Editing a nanobody against a WXG100 protein

The target is a WXG100 family type VII secretion target from Agromyces.

Target sequence: MQDAPPPAVPLALAGRTVTPELVDAARRHLVMLRALHEEVRLTVPTLCPPGTGAWRSAAADRYVERLDHLRDRLIGALGCLADASAALDERIRRMQAQLDAQHAAGGTGR

Starting nanobody, numbered sequentially along the chain: EVQLQASGGGLVQAGGSLRLSCAASGRTFSLLQAAWFRQAPGKEREFVTAITGSGGSTSYTDSVKGRFTISRDNAKNTVYLEMNSLKPEDTAVYYCATGLWPGPGLEVKLSDVDYWGQGTQVTVSS

Predicted structure:
């Protein structure tokens, strides 16, 4: 209990006791992860257009193939960000429940 | 490109159960998040539930929590919706959807959806 972690280090120093500062820091990091996710997601159509329109040639076909590979990589990265965001959100919910339980136990005890 | 086909709807009495399936084509399906939406007569299409591409996290609109369960089987390219304790207010056309929206802690907006399936009708009689 004496070693409550500083708020700037999310979840890495989680001990037996959860503090409101730990929960707040974790919530701020979740906001940052979701903002990064959205920024990347909105950029994908600009970087990876859906096709070449009327341009048709062997070079156009190779270009489309390479765009498809890039798109798959970016989709994979967004999947990782979504998984990380979901995992952090779940951990925050557990931390909040623990904090609420600590408060109830330390209050009236009734 | 991803194509989605929802099935499993039908008529059921209140308190009953149904399982919807959404079969997907496309090699990137396991990378995409999936969701179910529904549209009741005269109402706008609304979010019901979503699941991450890995299946590790889910979210639900409040009115279905504890009653509906989303899951996925990436080996079969399929997303499921188990609906239990059905109520007449659950009557709607159910649509599956996929996309790249942020994680399931946020309600998925209609504009966030990249691919829609055709709907399957669920009718719950009292």
């Amino acid at each position: 209990m004496q070693d409550a972690p500083p708020p700037a280090v999310p979840l890495a120093l989680a001990g037996r006791t959860v503090t409101p500062e730990l929960v707040d820091a974790a919530r701020r990091h979740l906001v940052m992860l979701r903002a990064l996710h959205e920024e990347v997601r909105l950029t994908v159509p600009t970087l990876c257009p859906p096709g070449t329109g009327a341009w048709r040639s062997a070079a156009a076909d190779r270009y489309v193939e390479r765009l498809d590979h890039l798109r798959d990589r970016l989709i994979g990265a967004l999947g990782c960000l979504a998984d990380a965001s979901a995992a952090l959100d779940e951990r925050i919910r557990r931390m909040q429940a623990q904090l609420d339980a600590q408060h109830a136990a330390g209050g009236t005890g009734r | 490109e991803v194509q989605l086909q929802a099935s499993g709807g039908g008529l059921v009495q209140a308190g009953g159960s149904l399982r919807l399936s959404c079969a997907a084509s496309g090699r990137t399906f396991s990378l995409l998040q999936a969701a179910w939406f529904r549209q009741a007569p005269g109402k706008e299409r609304e979010f019901v539930t979503a699941i991450t591409g890995s299946g590790g996290s889910t979210s639900y609109t409040d009115s279905v929590k504890g009653r509906f369960t989303i899951s996925r089987d990436n080996a079969k390219n399929t997303v499921y919706l188990e609906m239990n304790s059905l109520k007449p207010e659950d009557t709607a056309v159910y649509y599956c959807a996929t996309g790249l929206w942020p994680g399931p802690g946020l309600e998925v907006k209609l504009s966030d959806v990249d691919y829609w399936g055709q709907g399957t009708q669920v009718t719950v009689s009292s």

All structures and binding effects here are computed predictions, not measurements.

Is predicted binding to the target enhanced by G103P, in the binder's CDR3 loop?

Result: Yes, enhanced. Glycine grazes the target's R34 and A82, whereas proline lightly touches H37 and R41. The binder shifts, bringing its L32 against the target's I75 and its W101 against V44 and P45, while its L100 loses contacts with H37, R41 and L78. Proline probably helps by stiffening the loop. This variant becomes the parent, the best design so far, which receives each new edit until something beats it.

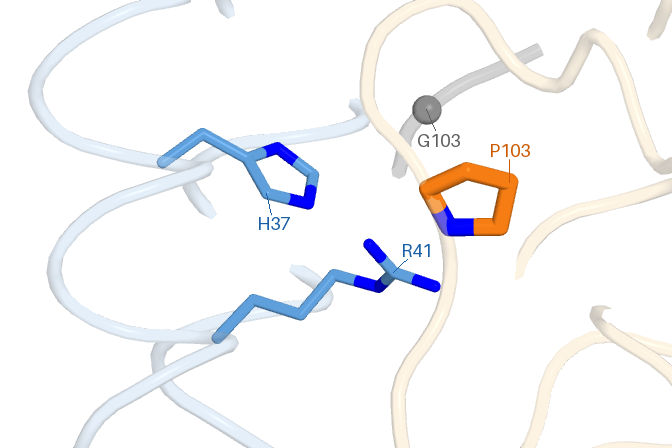
G103P near the target's H37 and R41, with the old binder laid onto the new pose, the old side chain gray, the new one orange and target residues blue. Throughout, dashed lines are the polar contacts of just the one model drawn; the text goes by what most predictions agree on, which may be fewer bonds.

True or false: the P103D variant is predicted to outperform the parent.

Result: False, it underperforms badly. Proline's light touch on the target's H37 and R41 gives way to no reliable binding arrangement. Aspartate might seem a natural partner for R41, but loop shape appears to matter more than charge.

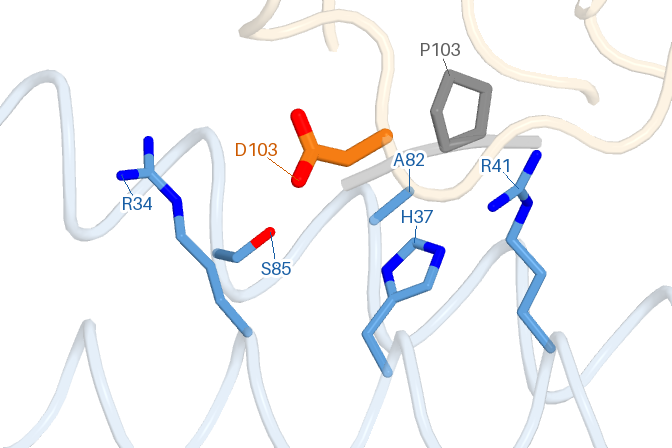
P103D laid onto the parent's pose, near the target's H37 and R41.

Determine whether predicted binding rises after P102Y in CDR3.

Result: No, it falls sharply. The parent's P102 rests on the target's L78 and hydrogen-bonds to H37 through its backbone. The variant cannot be placed with confidence, perhaps because tyrosine adds bulk and relaxes the backbone.

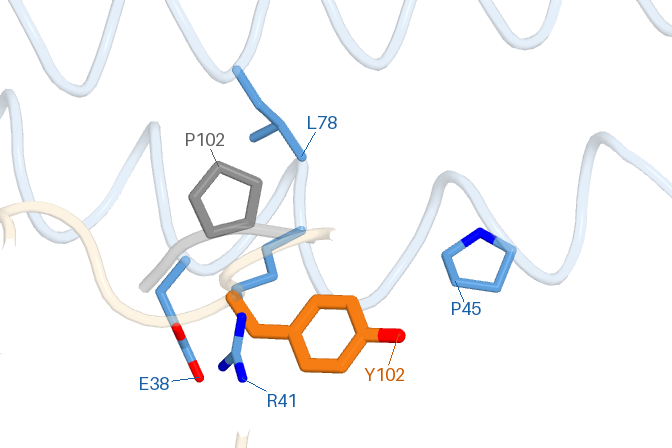
P102Y laid onto the parent's pose, beside the target's E38, R41, P45 and L78.

If P103T goes into the binder, is the modelled complex more or less stable?

Result: Less stable. With threonine replacing the proline beside the target's H37 and R41, the binder's position becomes uncertain. Glycine, aspartate and threonine all trail proline, which suggests that its backbone constraint is what counts.

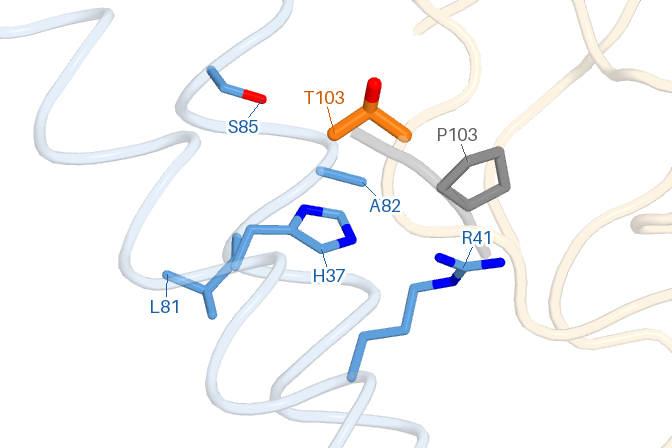
P103T laid onto the parent's pose, near the target's H37 and R41.

Does S54N, in CDR2, enhance predicted binding?

Result: Yes, it does. Serine hydrogen-bonds to the target's D83, while the larger asparagine lies against that residue. The binder's T28 and L31 gain contact with the target's I75, and its S57 hydrogen-bonds to E90, although its W101 leaves P45. A neutral amide suits an acidic neighbor, and the benefit may be spread across these adjustments. S54N joins G103P in the parent.

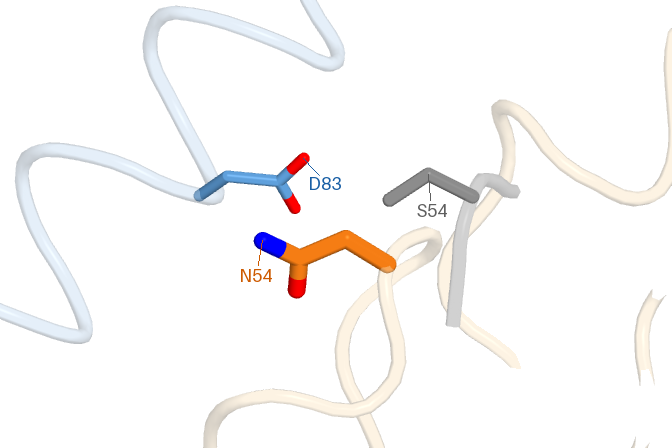
S54N beside the target's D83.

True or false: W101R, in CDR3, would beat the parent in predicted binding.

Result: False, it falls far behind. Tryptophan covers the target's V44, R71, L74, I75 and L78, a mostly hydrophobic patch. Arginine yields no convincing complex, plausibly because it trades a broad ring for a positive charge among greasy side chains and near R71.

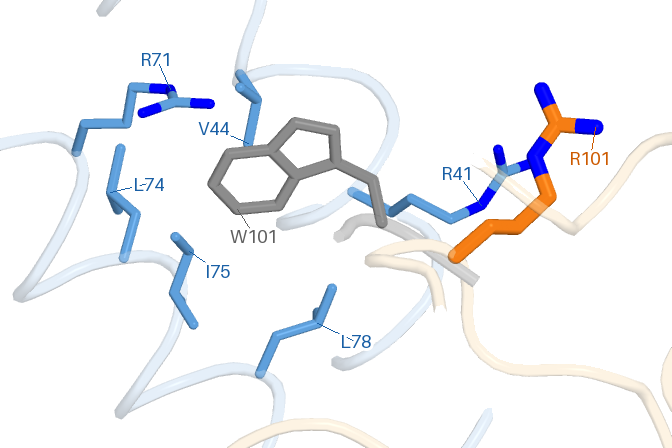
W101R laid onto the parent's pose, among the target's R41, V44, R71, L74, I75 and L78.

Determine whether computed binding rises with L106D in CDR3.

Result: No, it drops steeply. Leucine only brushes the target's A86, yet the aspartate variant has no dependable placement. So faint a contact does not explain the loss; leucine may instead support the loop's own fold.

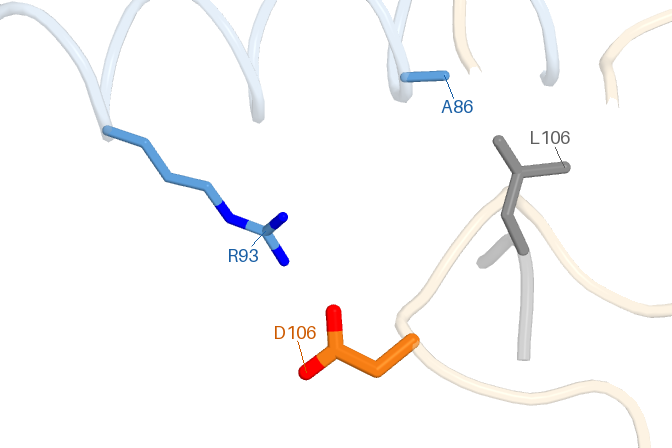
L106D laid onto the parent's pose, near the target's A86 and R93.

With P104L in CDR3, is the predicted complex more or less stable?

Result: Much less stable. Proline nestles against the target's R34, H37 and E38, and leucine leaves the binding mode unresolved. The compact ring probably both fits this surface and holds the loop in shape.

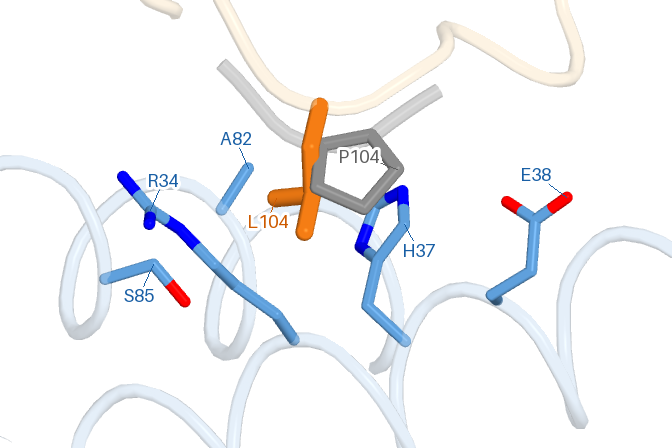
P104L near the target's R34, H37 and E38.

Is modelled binding enhanced by S57T in CDR2?

Result: No, it is greatly diminished. Serine touches the target's A86 and hydrogen-bonds to E90. Threonine keeps the A86 contact but loses the bond, and the binder's L31 slips off the target's I75. The extra methyl group may turn the hydroxyl away from its partner.

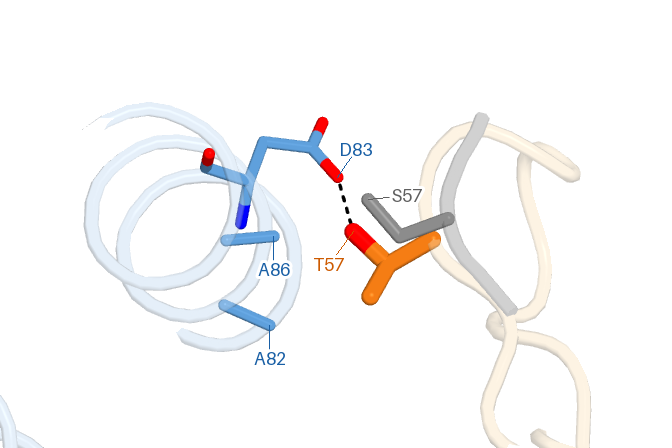
S57T by the target's A82, D83 and A86, with the old binder laid onto the new pose.

True or false: L31T, in CDR1, is expected to outperform the parent.

Result: False, it does far worse. Leucine lies across the target's I75 and G76, whereas threonine scarcely reaches I75. The binder also loses T28's contact with the target's I75 and S57's bond to E90. New contacts, from its N54 to D83 and its W101 to R41, do not compensate. Threonine may simply be too short.

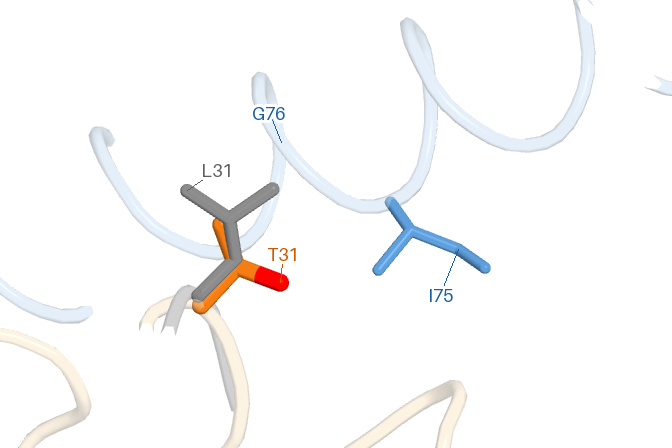
L31T beside the target's I75 and G76.

Determine whether predicted binding rises after N54D.

Result: No, it falls a long way. Asparagine sits against the target's D83, but the similarly shaped aspartate gives no trustworthy complex. Repulsion between neighboring negative charges is the likely cause, since neutral serine and asparagine both do better.

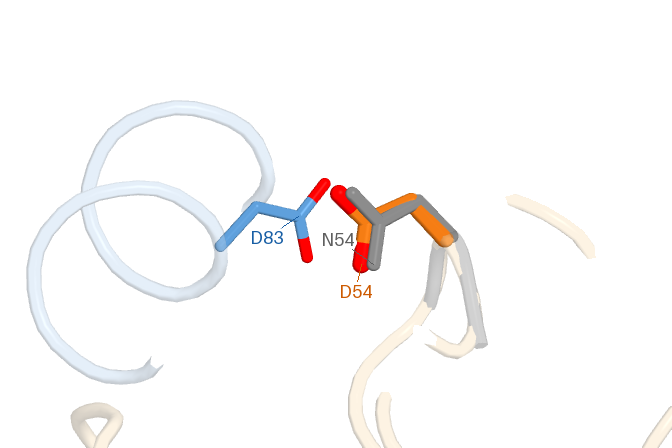
N54D laid onto the parent's pose, beside the target's D83.

If the binder takes S57R, is the computed complex more or less stable?

Result: Far less stable. Arginine could in principle pair with the target's E90, but no clear arrangement replaces serine's contacts with A86 and E90. Together with the threonine result, this suggests room for only a small side chain.

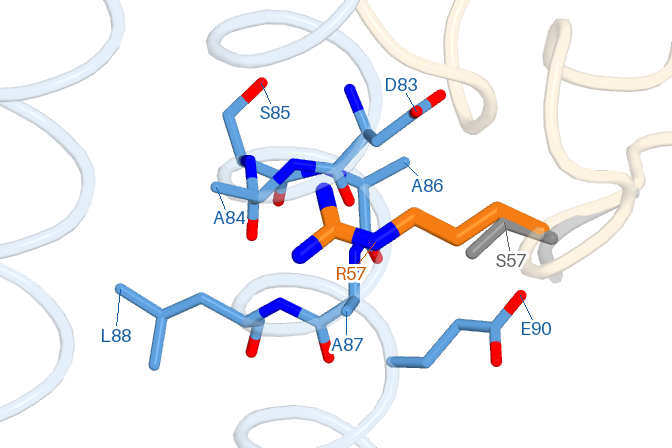
S57R laid onto the parent's pose, along the target's D83 to L88 and E90.

Is predicted binding enhanced by T52N in CDR2?

Result: No, it is strongly diminished. Threonine rests against the target's D83. Asparagine hydrogen-bonds to it instead, as the binder's N54 now does too, and the binder's W101 regains P45. However, its T28, N54 and S57 no longer pack against the target's I75, D83 and A86, respectively. Added hydrogen bonds apparently cannot repay the loss of close fit.

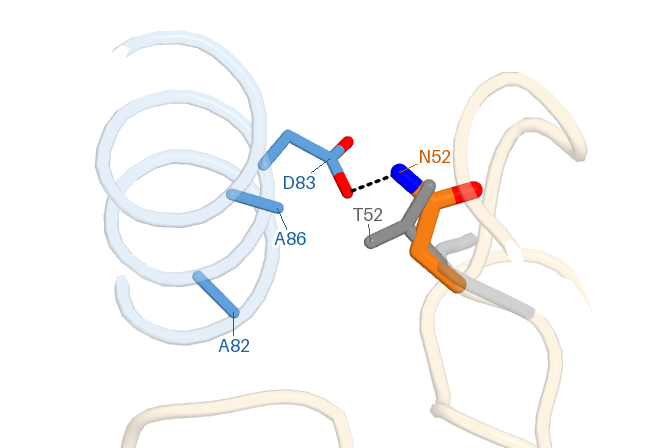
T52N beside the target's A82, D83 and A86.

True or false: the P104H variant would surpass the parent in modelled binding.

Result: False, it underperforms. Of proline's target partners R34, H37 and E38, histidine keeps only R34. The binder's Q33, N54 and L100 gain contacts with A82, D83 and H37, but its S57 leaves A86 and its W101 leaves V44 and R71. As with leucine, losing the compact proline seems to disturb the fit.

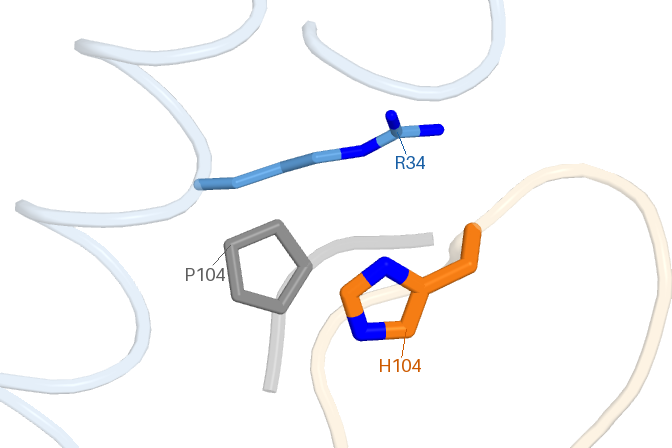
P104H by the target's R34, with the old binder laid onto the new pose.

Determine whether computed binding rises after P102E.

Result: No, it falls heavily. The parent's backbone bond from P102 to the target's H37 gives way to an uncertain placement. Since tyrosine also does poorly, loss of proline's shape is a likelier explanation than charge alone.

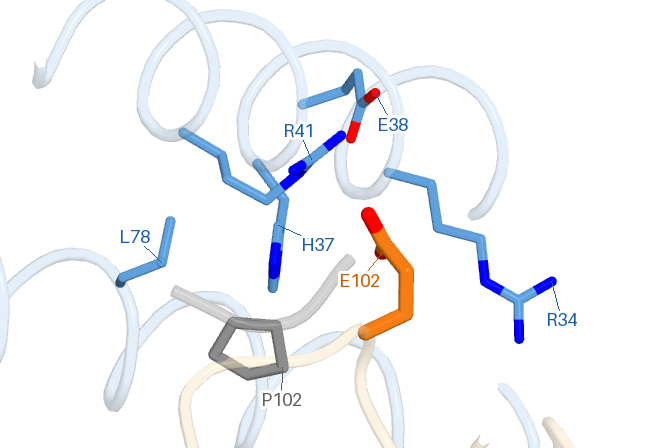
P102E laid onto the parent's pose, among the target's R34, H37, E38, R41 and L78.

With G53H in CDR2, is the predicted complex more or less stable?

Result: Less stable. Glycine skims the target's D83, while histidine presses on G79 and the binder shifts. Its L100 gains the target's R41, I75 and L78, but its T28, L31 and N54 lose I75, G76 and D83, respectively. The added ring probably prevents CDR2 from sitting as it does with glycine.

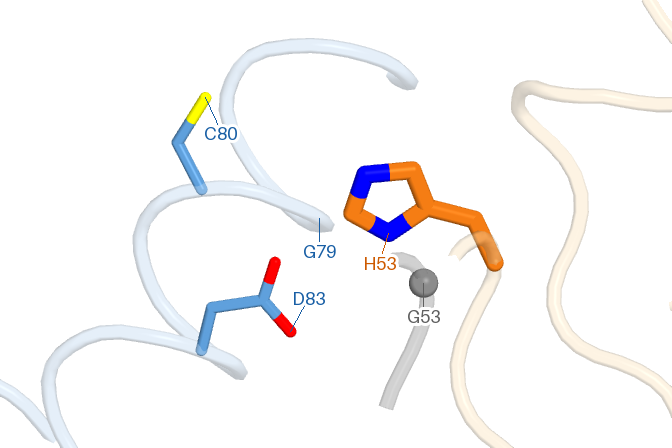
G53H beside the target's G79, C80 and D83.

Is predicted binding enhanced by L31K in CDR1?

Result: Yes, enhanced. Leucine touches the target's I75 and G76, and lysine keeps only G76, so the contacts do not explain the gain. Unlike threonine, lysine has a long carbon chain to lay on the helix, and its charge may suit the target's nearby acidic residues, though no salt bridge appears. L31K is kept.

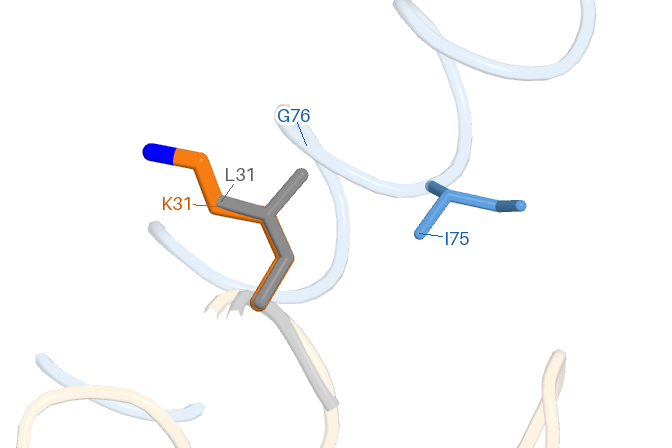
L31K beside the target's I75 and G76.

The best design combines G103P, S54N and L31K. It is predicted to bind far better than the starting nanobody, with moderate confidence in the modelled interface.

Final sequence: EVQLQASGGGLVQAGGSLRLSCAASGRTFSKLQAAWFRQAPGKEREFVTAITGNGGSTSYTDSVKGRFTISRDNAKNTVYLEMNSLKPEDTAVYYCATGLWPPPGLEVKLSDVDYWGQGTQVTVSS

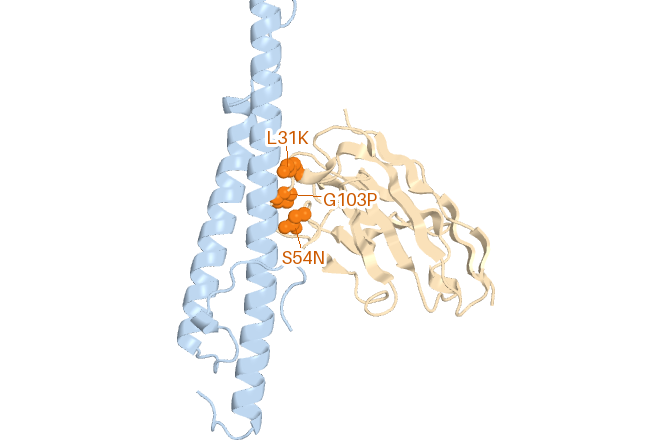
The final complex, with the target pale blue, the binder pale orange and side chains that differ from the start as orange spheres.

On this helical target, the predictions favor a CDR3 with a large hydrophobic ring, W101, over the target's V44, R71, L74 and I75. Prolines follow at 102, 103 and 104, bonding to H37 through the backbone and fitting against R34, H37, E38 and R41. Leucine is preferred to aspartate at 106.

In CDR2, they favor small, neutral residues: T52, G53 and N54 around the target's D83, and S57 against A86, hydrogen-bonding to E90 and the backbone of A87. In CDR1, the unedited R27 forms a salt bridge with the target's D72, T28 touches D72 and I75, and position 31 does best with a long side chain, lysine, over G76.

The predictions argue against replacing the prolines, putting a charge at 101, placing an acid beside the target's D83, enlarging binder positions 53 or 57, shortening 31, or trading close packing at 52 for hydrogen bonds.